# Fitting an antibody around a tyrosine on an AlpA family protein

A tyrosine projects from a helix at the centre of this site, with hydrophobic side chains, basic residues and a serine nearby. The target is a bacterial AlpA family phage regulatory protein, and the binder is an antibody Fv. All structures and binding effects here are computed predictions, not experimental findings.

Target: MHSNEVASQATPAAVIPETGLMRIRQILGDKKRQLPAIIPVSMSTWYAGIKDGRYPRPVRLGRGSVAWRAEDIRRLVEQGVAVGGARG

Starting Fv: VH: QVQLVQSGAEVKKPGSSVKVSCKASGGSFSLYAISWVRQAPGQGLEWMGGIIPIIGEANYAQKFQGRVTITADESTSTAYMELSSLRSEDTAVYYCARVEFTKSSSSKTMVAILDIWGQGTTVTVSS VL: QSALTQPASVSASPGQSITISCTGTSSDVGNIDGVSWYQQHPGKAPKLLIFDVNKRPSGVSHRFSGSKSGNTASLTISGLQAEDEADYYCASSDDDLRAVFGTGTKVTVL

Backbone model:
């Protein structure tokens, strides 16, 4: 059981692998492809968090491609990722 | 001091393509977000698209979808905008600008601003 | 994407105040809650003037101020000076890097 809501419409689409790499749409989701978000924040929030050190930096795959280590994403989920920021 | 320096003016025939460069100096280019904005003679500013190289994402205005490609080369600190199938109405000055996202006291979302602009590149499309 | 709506032109004499309106659209990117304003002199690139409705970057004169009420944002230039003669654009953005500009307002100093 991945979550208490698995029974509604689910396949467990948001599984974080134990190791390996994840692409940004696996992390943030994609409404067009009906991919649920693991870290439910916008692209601009994700980018700002990388700059601020709140979110992990990606690894380079070459040719402009990037990905994130699965263990870094799992750590965010386990810590309870803060969505949105305090107003400054 | 961060600066964006663009490639020189271009004269193109209809149906061809143009690729404009935007080279950054100062700061850490790998962390930049870059937008492209054009301005036809006597007209207003029109957002075309942008790129965030560190997350590997580019987005385009629907009007330009399929004709525009925006890329970045971190090794040269340069962003590119390529516009294909040129028409006379594509005659414009093309700007690149750095995008900063900031927390907002007035909005529930991040606010994007274009805080540093290139000098512009004039592209003329004529037969 | 529809542009944000601005008056085409505004004019006033030196020392007076002017206000430029910017009306949002119904789309997500057309929301003016976090509006920014840009100044453009002829032949020059635009320059950021106001962001997040009413915040000024360092180096921007206190004569420029911004506000919002409902679906309309406003830029006010007080103590109008000759160098304020320029085109002014509002802009809005969404969470996916998308942006839209206003139609632009030419300010003439009489």
């Amino acid at each position: 059981m991945h979550s208490n809501e698995v029974a509604s419409q689910a396949t467990p689409a948001a599984v974080i692998p134990e190791t390996g790499l994840m692409r940004i749409r696996q992390i943030l989701g994609d409404k067009k492809r009906q991919l649920p978000a693991i870290i439910p924040v916008s692209m601009s929030t994700w980018y700002a968090g990388i700059k601020d050190g709140r979110y992990p930096r990606p690894v380079r795959l070459g040719r402009g491609s990037v990905a994130w280590r699965a263990e870094d994403i799992r750590r965010l989920v386990e810590q309870g990722v803060a969505v949105g920021g305090a107003r400054g | 001091q961060v600066q964006l320096v663009q490639s020189g003016a271009e004269v193109k025939k209809p149906g061809s393509s143009v690729k404009v460069s935007c080279k950054a100096s100062g700061g850490s280019f790998s962390l930049y977000a870059i937008s492209w904005v054009r301005q036809a003679p006597g007209q207003g500013l029109e957002w075309m698209g942008g790129i965030i190289p560190i997350i590997g994402e580019a987005n385009y205005a629907q009007k330009f979808q399929g004709r525009v490609t925006i890329t970045a080369d971190e090794s040269t600190s340069t962003a590119y905008m390529e516009l294909s199938s040129l028409r006379s109405e594509d005659t414009a000055v093309y700007y690149c600008a750095r995008v900063e996202f900031t927390k907002s006291s007035s909005s529930k979302t991040m606010v994007a601003i274009l805080d540093i602009w290139g000098q512009g590149t004039t592209v003329t499309v004529s037969s | 994407q529809s542009a944000l709506t601005q008056p085409a032109s505004v004019s006033a004499s030196p020392g007076q105040s002017i206000t430029i309106s910017c009306t949002g659209t119904s789309s997500d990117v057309g929301n003016i809650d976090g509006v920014s304003w840009y100044q453009q002199h002829p032949g020059k690139a635009p320059k950021l003037l106001i962001f997040d409705v009413n915040k000024r970057p360092s180096g921007v004169s206190h004569r420029f101020s911004g506000s919002k009420s409902g679906n309309t944002a406003s830029l006010t230039i007080s103590g109008l000076q000759a160098e304020d003669e320029a085109d002014y654009y509002c802009a809005s953005s969404d969470d996916d890097l998308r942006a839209v500009f206003g139609t632009g307002t030419k300010v003439t100093v009489l």

Binder residues carry H: or L: for the heavy or light chain, and target residues have no prefix. Numbering is sequential along each chain.

Initially, H:Ala33, H:Ile52, H:Ile54 and H:Phe101 surround that tyrosine, Tyr47. H:Glu100 pairs with Lys51 and H:Glu74 with Arg60, while L:Asp95 hydrogen-bonds to Ser44.

## H:L31D/H:F101V/H:M110W

H:Leu31, in CDR-H1, has a backbone hydrogen bond to Tyr47. In CDR-H3, H:Phe101 rests on Ser44 and Tyr47, and H:Met110 on Ser44. The variant is expected to be a stronger binder and becomes the incumbent.

H:Asp31 keeps the backbone bond and adds a salt bridge to Arg57. H:Val101 meets Tyr47 and Ala48, while H:Trp110 covers Ser44, Thr45 and Ala48 and makes a backbone hydrogen bond with Ser44. Charge pairing and broader coverage of the helix may both contribute.

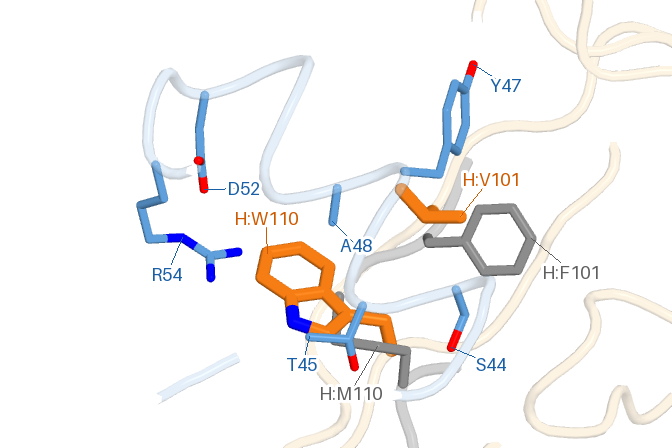
H:M110W and H:F101V near Ser44, Thr45, Tyr47 and Ala48, with old side chains gray, new ones orange and target residues blue. Throughout, dashed lines are the polar contacts of just the one model drawn; a bond that most other predictions lack is treated as absent in the text.

## H:I54S/H:I55F/H:E57M

In CDR-H2, H:Ile54 contacts Tyr47, Ile50 and Pro58. H:Ile55 and H:Glu57 share Ile24 and Met43, with the isoleucine also reaching Trp46 and Tyr47. A much weaker binder is expected, so the incumbent stays.

The complex cannot be modelled reliably. Serine probably gives up hydrophobic contact, and phenylalanine may crowd its neighbours.

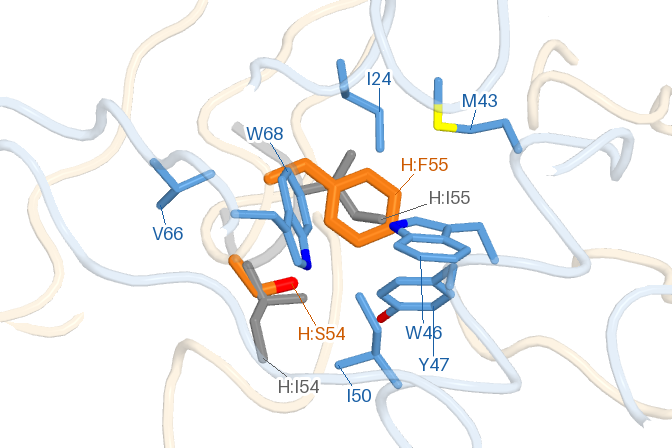
H:I55F and H:I54S beside Ile24, Met43, Tyr47 and Ile50.

## H:I54L/L:D96N/L:L97F

H:Ile54 lies against Tyr47, Ile50 and Pro58. In CDR-L3, L:Asp96 grazes Met43 and L:Leu97 rests on Ser44. This combination is expected to bind more strongly and is carried forward.

L:Phe97 spans Met43, Ser44 and Tyr47, H:Leu54 retains Tyr47 and Ile50, and L:Asn96 remains peripheral. The ring's wider reach plausibly outweighs the backbone hydrogen bonds lost between H:Ala33 and Tyr47 and between L:Asp95 and Met43, though its effect is not isolated.

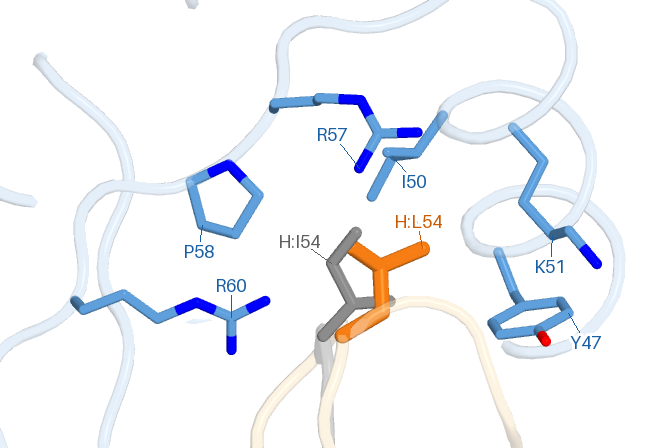
H:I54L among Tyr47, Ile50, Lys51 and Pro58.

## H:D31S/H:I52V/H:V99I

H:Asp31 bonds to Tyr47 and Arg57, H:Ile52 leans on Tyr47, and H:Val99 just brushes it. The expectation is a far weaker binder, and the edits are dropped.

No dependable binding geometry emerges. Losing the salt bridge while trimming a contact with Tyr47 could explain this.

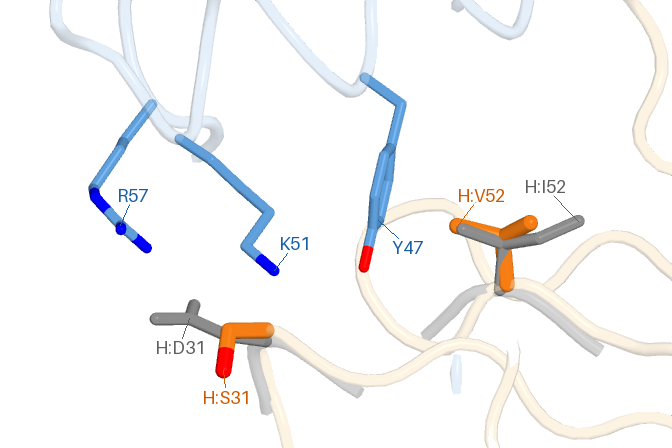
H:D31S and H:I52V laid onto the incumbent's pose, near Tyr47 and Arg57.

## H:S30Y/H:G56K/L:D95Y

H:Ser30 skims Arg60, and H:Gly56 skims Gly64 and Val66. L:Asp95 sits against Ser42, with backbone hydrogen bonds to Ser44. Expected binding is much weaker than the incumbent's.

The Fv's placement is uncertain. Tyrosine may be too bulky beside Ser42, and lysine may suit this basic surface poorly.

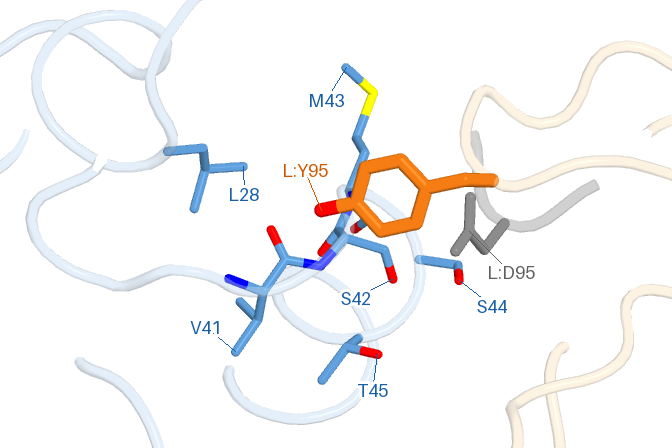
L:D95Y superimposed on the incumbent's pose, beside Ser42, Met43 and Ser44.

## H:D31Y/H:E100D/L:D95K

H:Asp31 pairs with Arg57, H:Glu100 pairs with Lys51, and L:Asp95 adjoins Ser42 and Ser44. The incumbent holds, as this is expected to be a far weaker binder.

There is no trustworthy pose to inspect, but removing two acids and shortening another probably erodes charge complementarity.

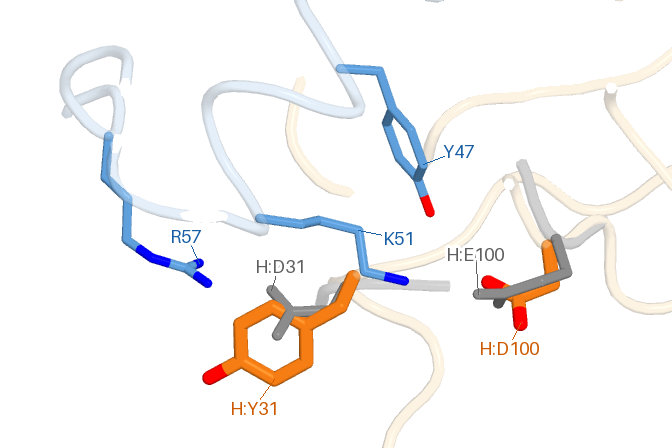
H:D31Y and H:E100D placed on the incumbent's pose, near Tyr47, Lys51 and Arg57.

## H:S30F/H:G56S

H:Ser30 hardly reaches Arg60, and H:Gly56 only grazes Gly64 and Val66. Expected to be a stronger binder, this variant becomes the incumbent.

H:Phe30 lies across Pro58, Arg60 and Val66. H:Ser56 hydrogen-bonds to the Gly64 backbone and contacts Ser65 and Val66. H:Leu54 gains Pro58, although H:Pro53 loses its backbone bond to Arg60. Both edits appear to engage an underused edge of the site.

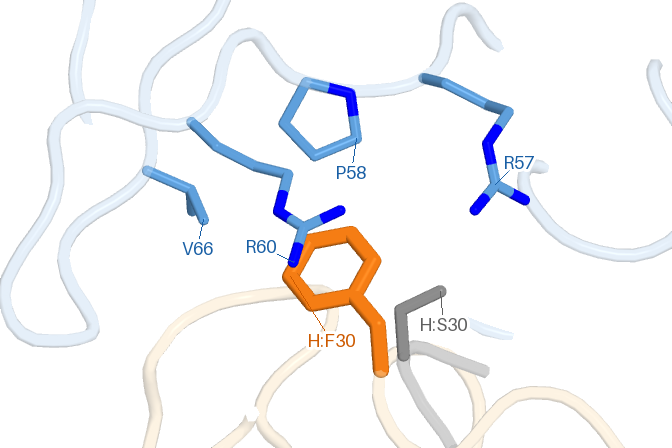
H:S30F beside Pro58, Arg60 and Val66.

## H:D31N/H:S56R/L:N96L

H:Asp31 engages Tyr47, Lys51 and Arg57, H:Ser56 bonds to Gly64, and L:Asn96 brushes Met43. The result is expected to bind much more weakly and is set aside.

Its orientation is unresolved. Asparagine keeps aspartate's shape without the charge, and arginine may not fit where serine does; either could matter.

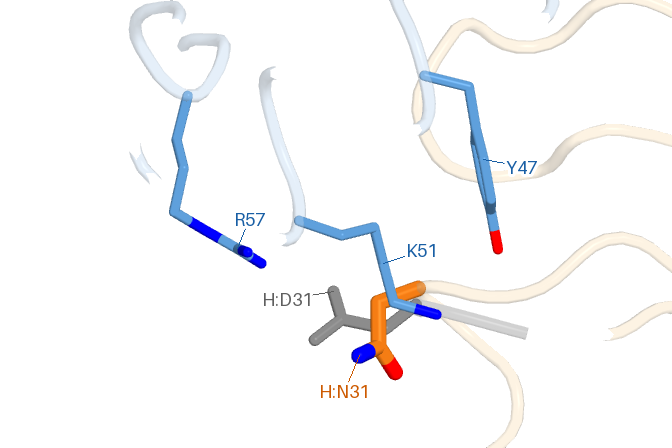
H:D31N overlaid on the incumbent's pose, with Tyr47, Lys51 and Arg57.

## H:A33P/H:L54I/H:V99A

H:Ala33 and H:Val99 lightly touch Tyr47, while H:Leu54 contacts Tyr47, Ile50, Lys51 and Pro58. A weaker binder is expected, leaving the incumbent in place.

H:Pro33 presses on Tyr47, but H:Ile54 misses Lys51 and H:Ala99 has no lasting contact. H:Glu57 gains a salt bridge to Arg25, whereas H:Glu100 loses Lys51, H:Val101 loses Ala48 and H:Trp110 loses its Ser44 bond. That pattern suggests CDR-H3 has shifted.

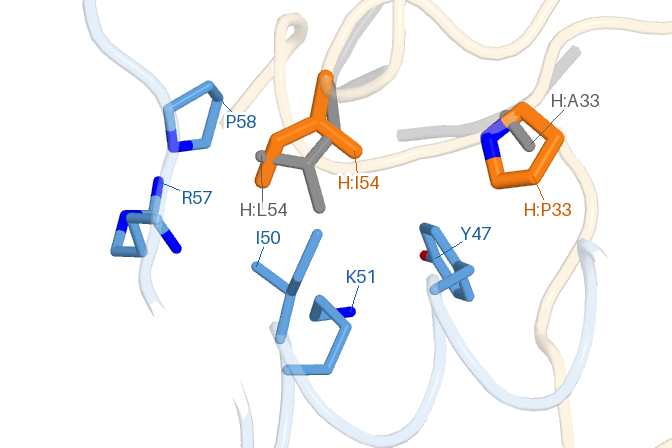
H:L54I and H:A33P around Tyr47, Ile50 and Lys51.

## H:F30Y/H:I52V/L:F97W

H:Phe30 covers Pro58, Arg60 and Val66, H:Ile52 meets Tyr47, and L:Phe97 spans Met43, Ser44 and Tyr47. Against the incumbent, this is expected to be a much weaker binder.

H:Val52 still reaches Tyr47, but H:Tyr30 keeps only Arg60 and L:Trp97 only Met43. H:Trp110 also loses its Ser44 bond. The enlarged aromatics seem to seat less well than phenylalanine.

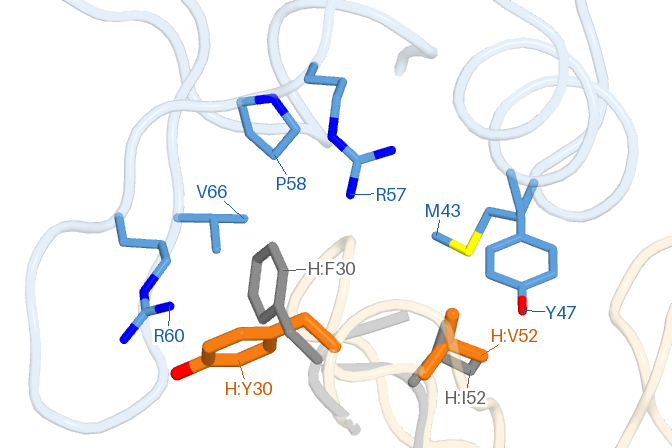
H:F30Y and H:I52V with Tyr47, Pro58, Arg60 and Val66.

## H:L54F/H:S56D/H:E100Q

H:Leu54 nestles among Tyr47, Ile50, Lys51 and Pro58, H:Ser56 bonds to Gly64, and H:Glu100 pairs with Lys51. Far weaker binding is expected, and nothing is kept.

Without a credible pose, the cause stays open. Crowding by phenylalanine, a carboxylate against the target's backbone and the lost salt bridge are all candidates.

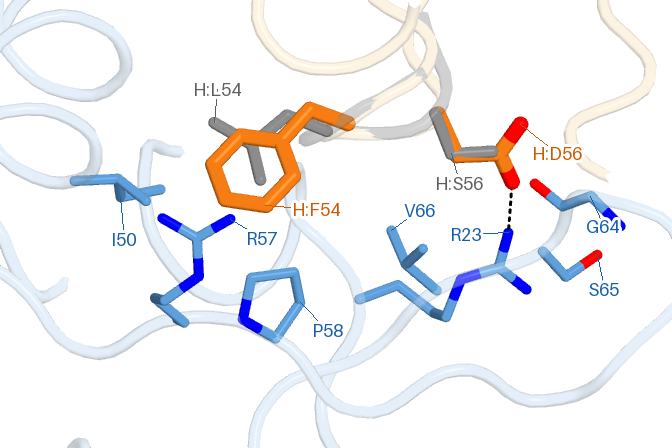
H:L54F and H:S56D near Ile50, Pro58, Gly64 and Val66.

## H:F30W/H:A33G/L:F97W

H:Phe30 rests on Pro58, Arg60 and Val66, H:Ala33 grazes Tyr47, and L:Phe97 contacts Met43, Ser44 and Tyr47. This variant is expected to be a much weaker binder than the incumbent.

H:Trp30 misses Pro58. L:Trp97 keeps Met43 but leaves Tyr47, gaining a backbone hydrogen bond with Ser44 as H:Trp110 loses its own. Again, larger aromatics appear to fit worse, though glycine may also loosen CDR-H1.

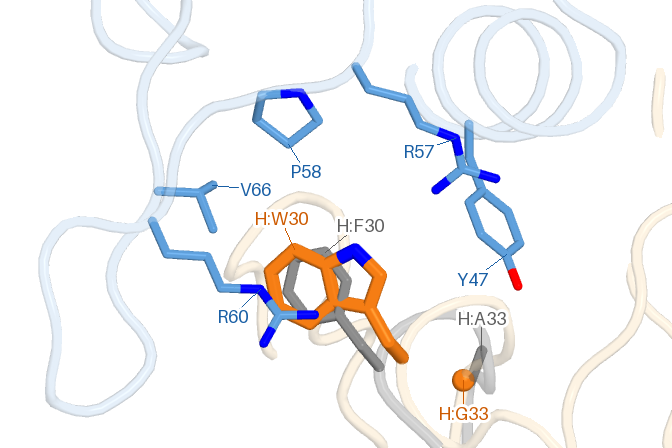
H:F30W and H:A33G alongside Tyr47, Pro58, Arg60 and Val66.

## H:P53Y/L:D95E

H:Pro53 scarcely meets Val66, and L:Asp95 holds Ser42 and Ser44. The pair is expected to make a far weaker binder and is not retained.

H:Tyr53 reaches Gly64 and L:Glu95 preserves the aspartate's interactions, so the contacts do not explain the drop. Proline may be supporting the shape of CDR-H2.

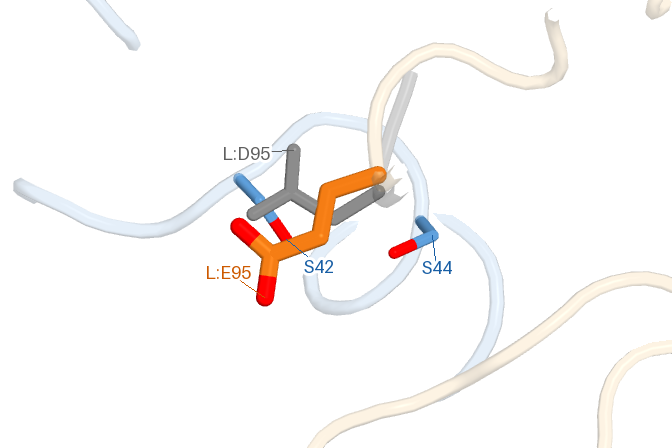
L:D95E next to Ser42 and Ser44.

## H:F30Q/H:D31Y/H:W110M

H:Phe30 covers Pro58, Arg60 and Val66, H:Asp31 pairs with Arg57, and H:Trp110 spans Ser44, Thr45 and Ala48. Binding is expected to be much weaker, so the incumbent remains.

H:Gln30 makes no persistent contact. H:Tyr31 still touches Arg57, with a hydrogen bond replacing the salt bridge, and H:Met110 merely rests on Ser44. H:Leu54 loses Pro58 and H:Val101 loses Ala48. Reduced packing and lost charge probably add up.

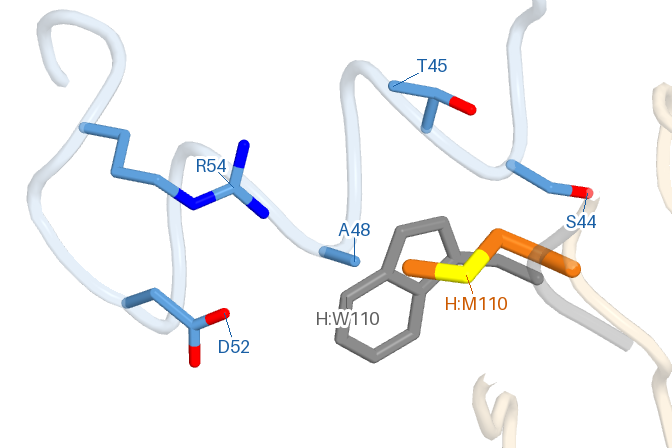
H:W110M facing Ser44, Thr45 and Ala48.

## H:F30Q/H:I55L/L:D95S

H:Phe30 contacts Pro58, Arg60 and Val66, H:Ile55 contacts Ile24, Met43 and Trp68, and L:Asp95 adjoins Ser42 and Ser44. Here the expectation is a far weaker binder than the incumbent.

H:Gln30 retains only Arg60, and L:Ser95 keeps the Ser44 bonds but loses Ser42. H:Leu55 adds Trp46 and Tyr47, while H:Glu57 trades Ile24 for a salt bridge to Arg25. Those gains apparently cannot replace the packing lost at the edges.

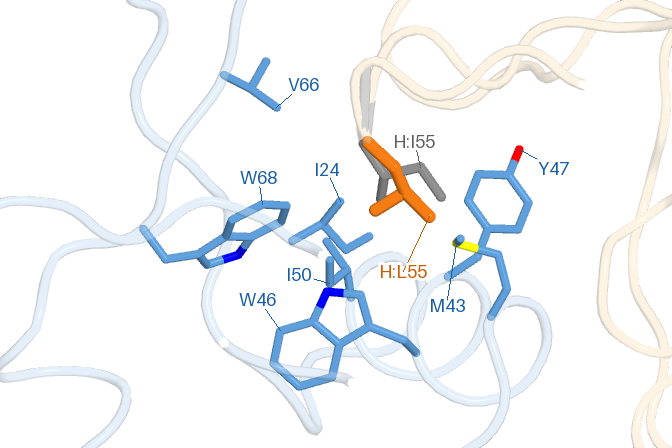
H:I55L among Ile24, Met43, Trp46, Tyr47 and Trp68.

## H:S30F/H:L31D/H:I54L/H:G56S/H:F101V/H:M110W/L:D96N/L:L97F

The best design overall is the incumbent completed by H:S30F/H:G56S. It is expected to be a much stronger binder than the starting Fv, and its interface is modelled with confidence.

Final Fv: VH: QVQLVQSGAEVKKPGSSVKVSCKASGGSFFDYAISWVRQAPGQGLEWMGGIIPLISEANYAQKFQGRVTITADESTSTAYMELSSLRSEDTAVYYCARVEVTKSSSSKTWVAILDIWGQGTTVTVSS VL: QSALTQPASVSASPGQSITISCTGTSSDVGNIDGVSWYQQHPGKAPKLLIFDVNKRPSGVSHRFSGSKSGNTASLTISGLQAEDEADYYCASSDDNFRAVFGTGTKVTVL

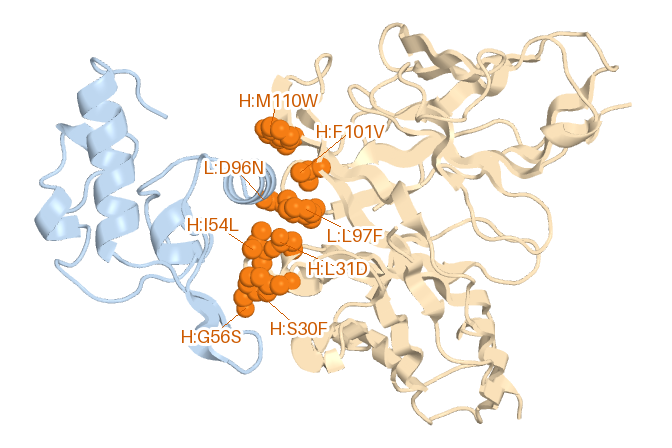
The whole final complex, with the target pale blue, the binder pale orange and side chains that differ from the start as orange spheres.

The predictions favor a hydrophobic collar around Tyr47, formed by H:Ile52, H:Leu54, H:Val101 and L:Phe97, with H:Ile55 covering Ile24, Met43 and Trp68. Beyond it, they favor phenylalanine at H:30 over Pro58 and Val66, a small hydrogen-bonding residue at H:56 beside Gly64, and tryptophan at H:110 along the helix. Acids at H:31, H:74 and H:100 answer Arg57, Arg60 and Lys51, while L:Asp95 sits against Ser42 and Ser44.

They disfavor removing the charge at H:31 or H:100, enlarging the phenylalanines at H:30 and L:97, putting a charged residue at H:56, and replacing H:Pro53 or L:Asp95. Because every edit comes with others, each of these preferences is inferred from combinations.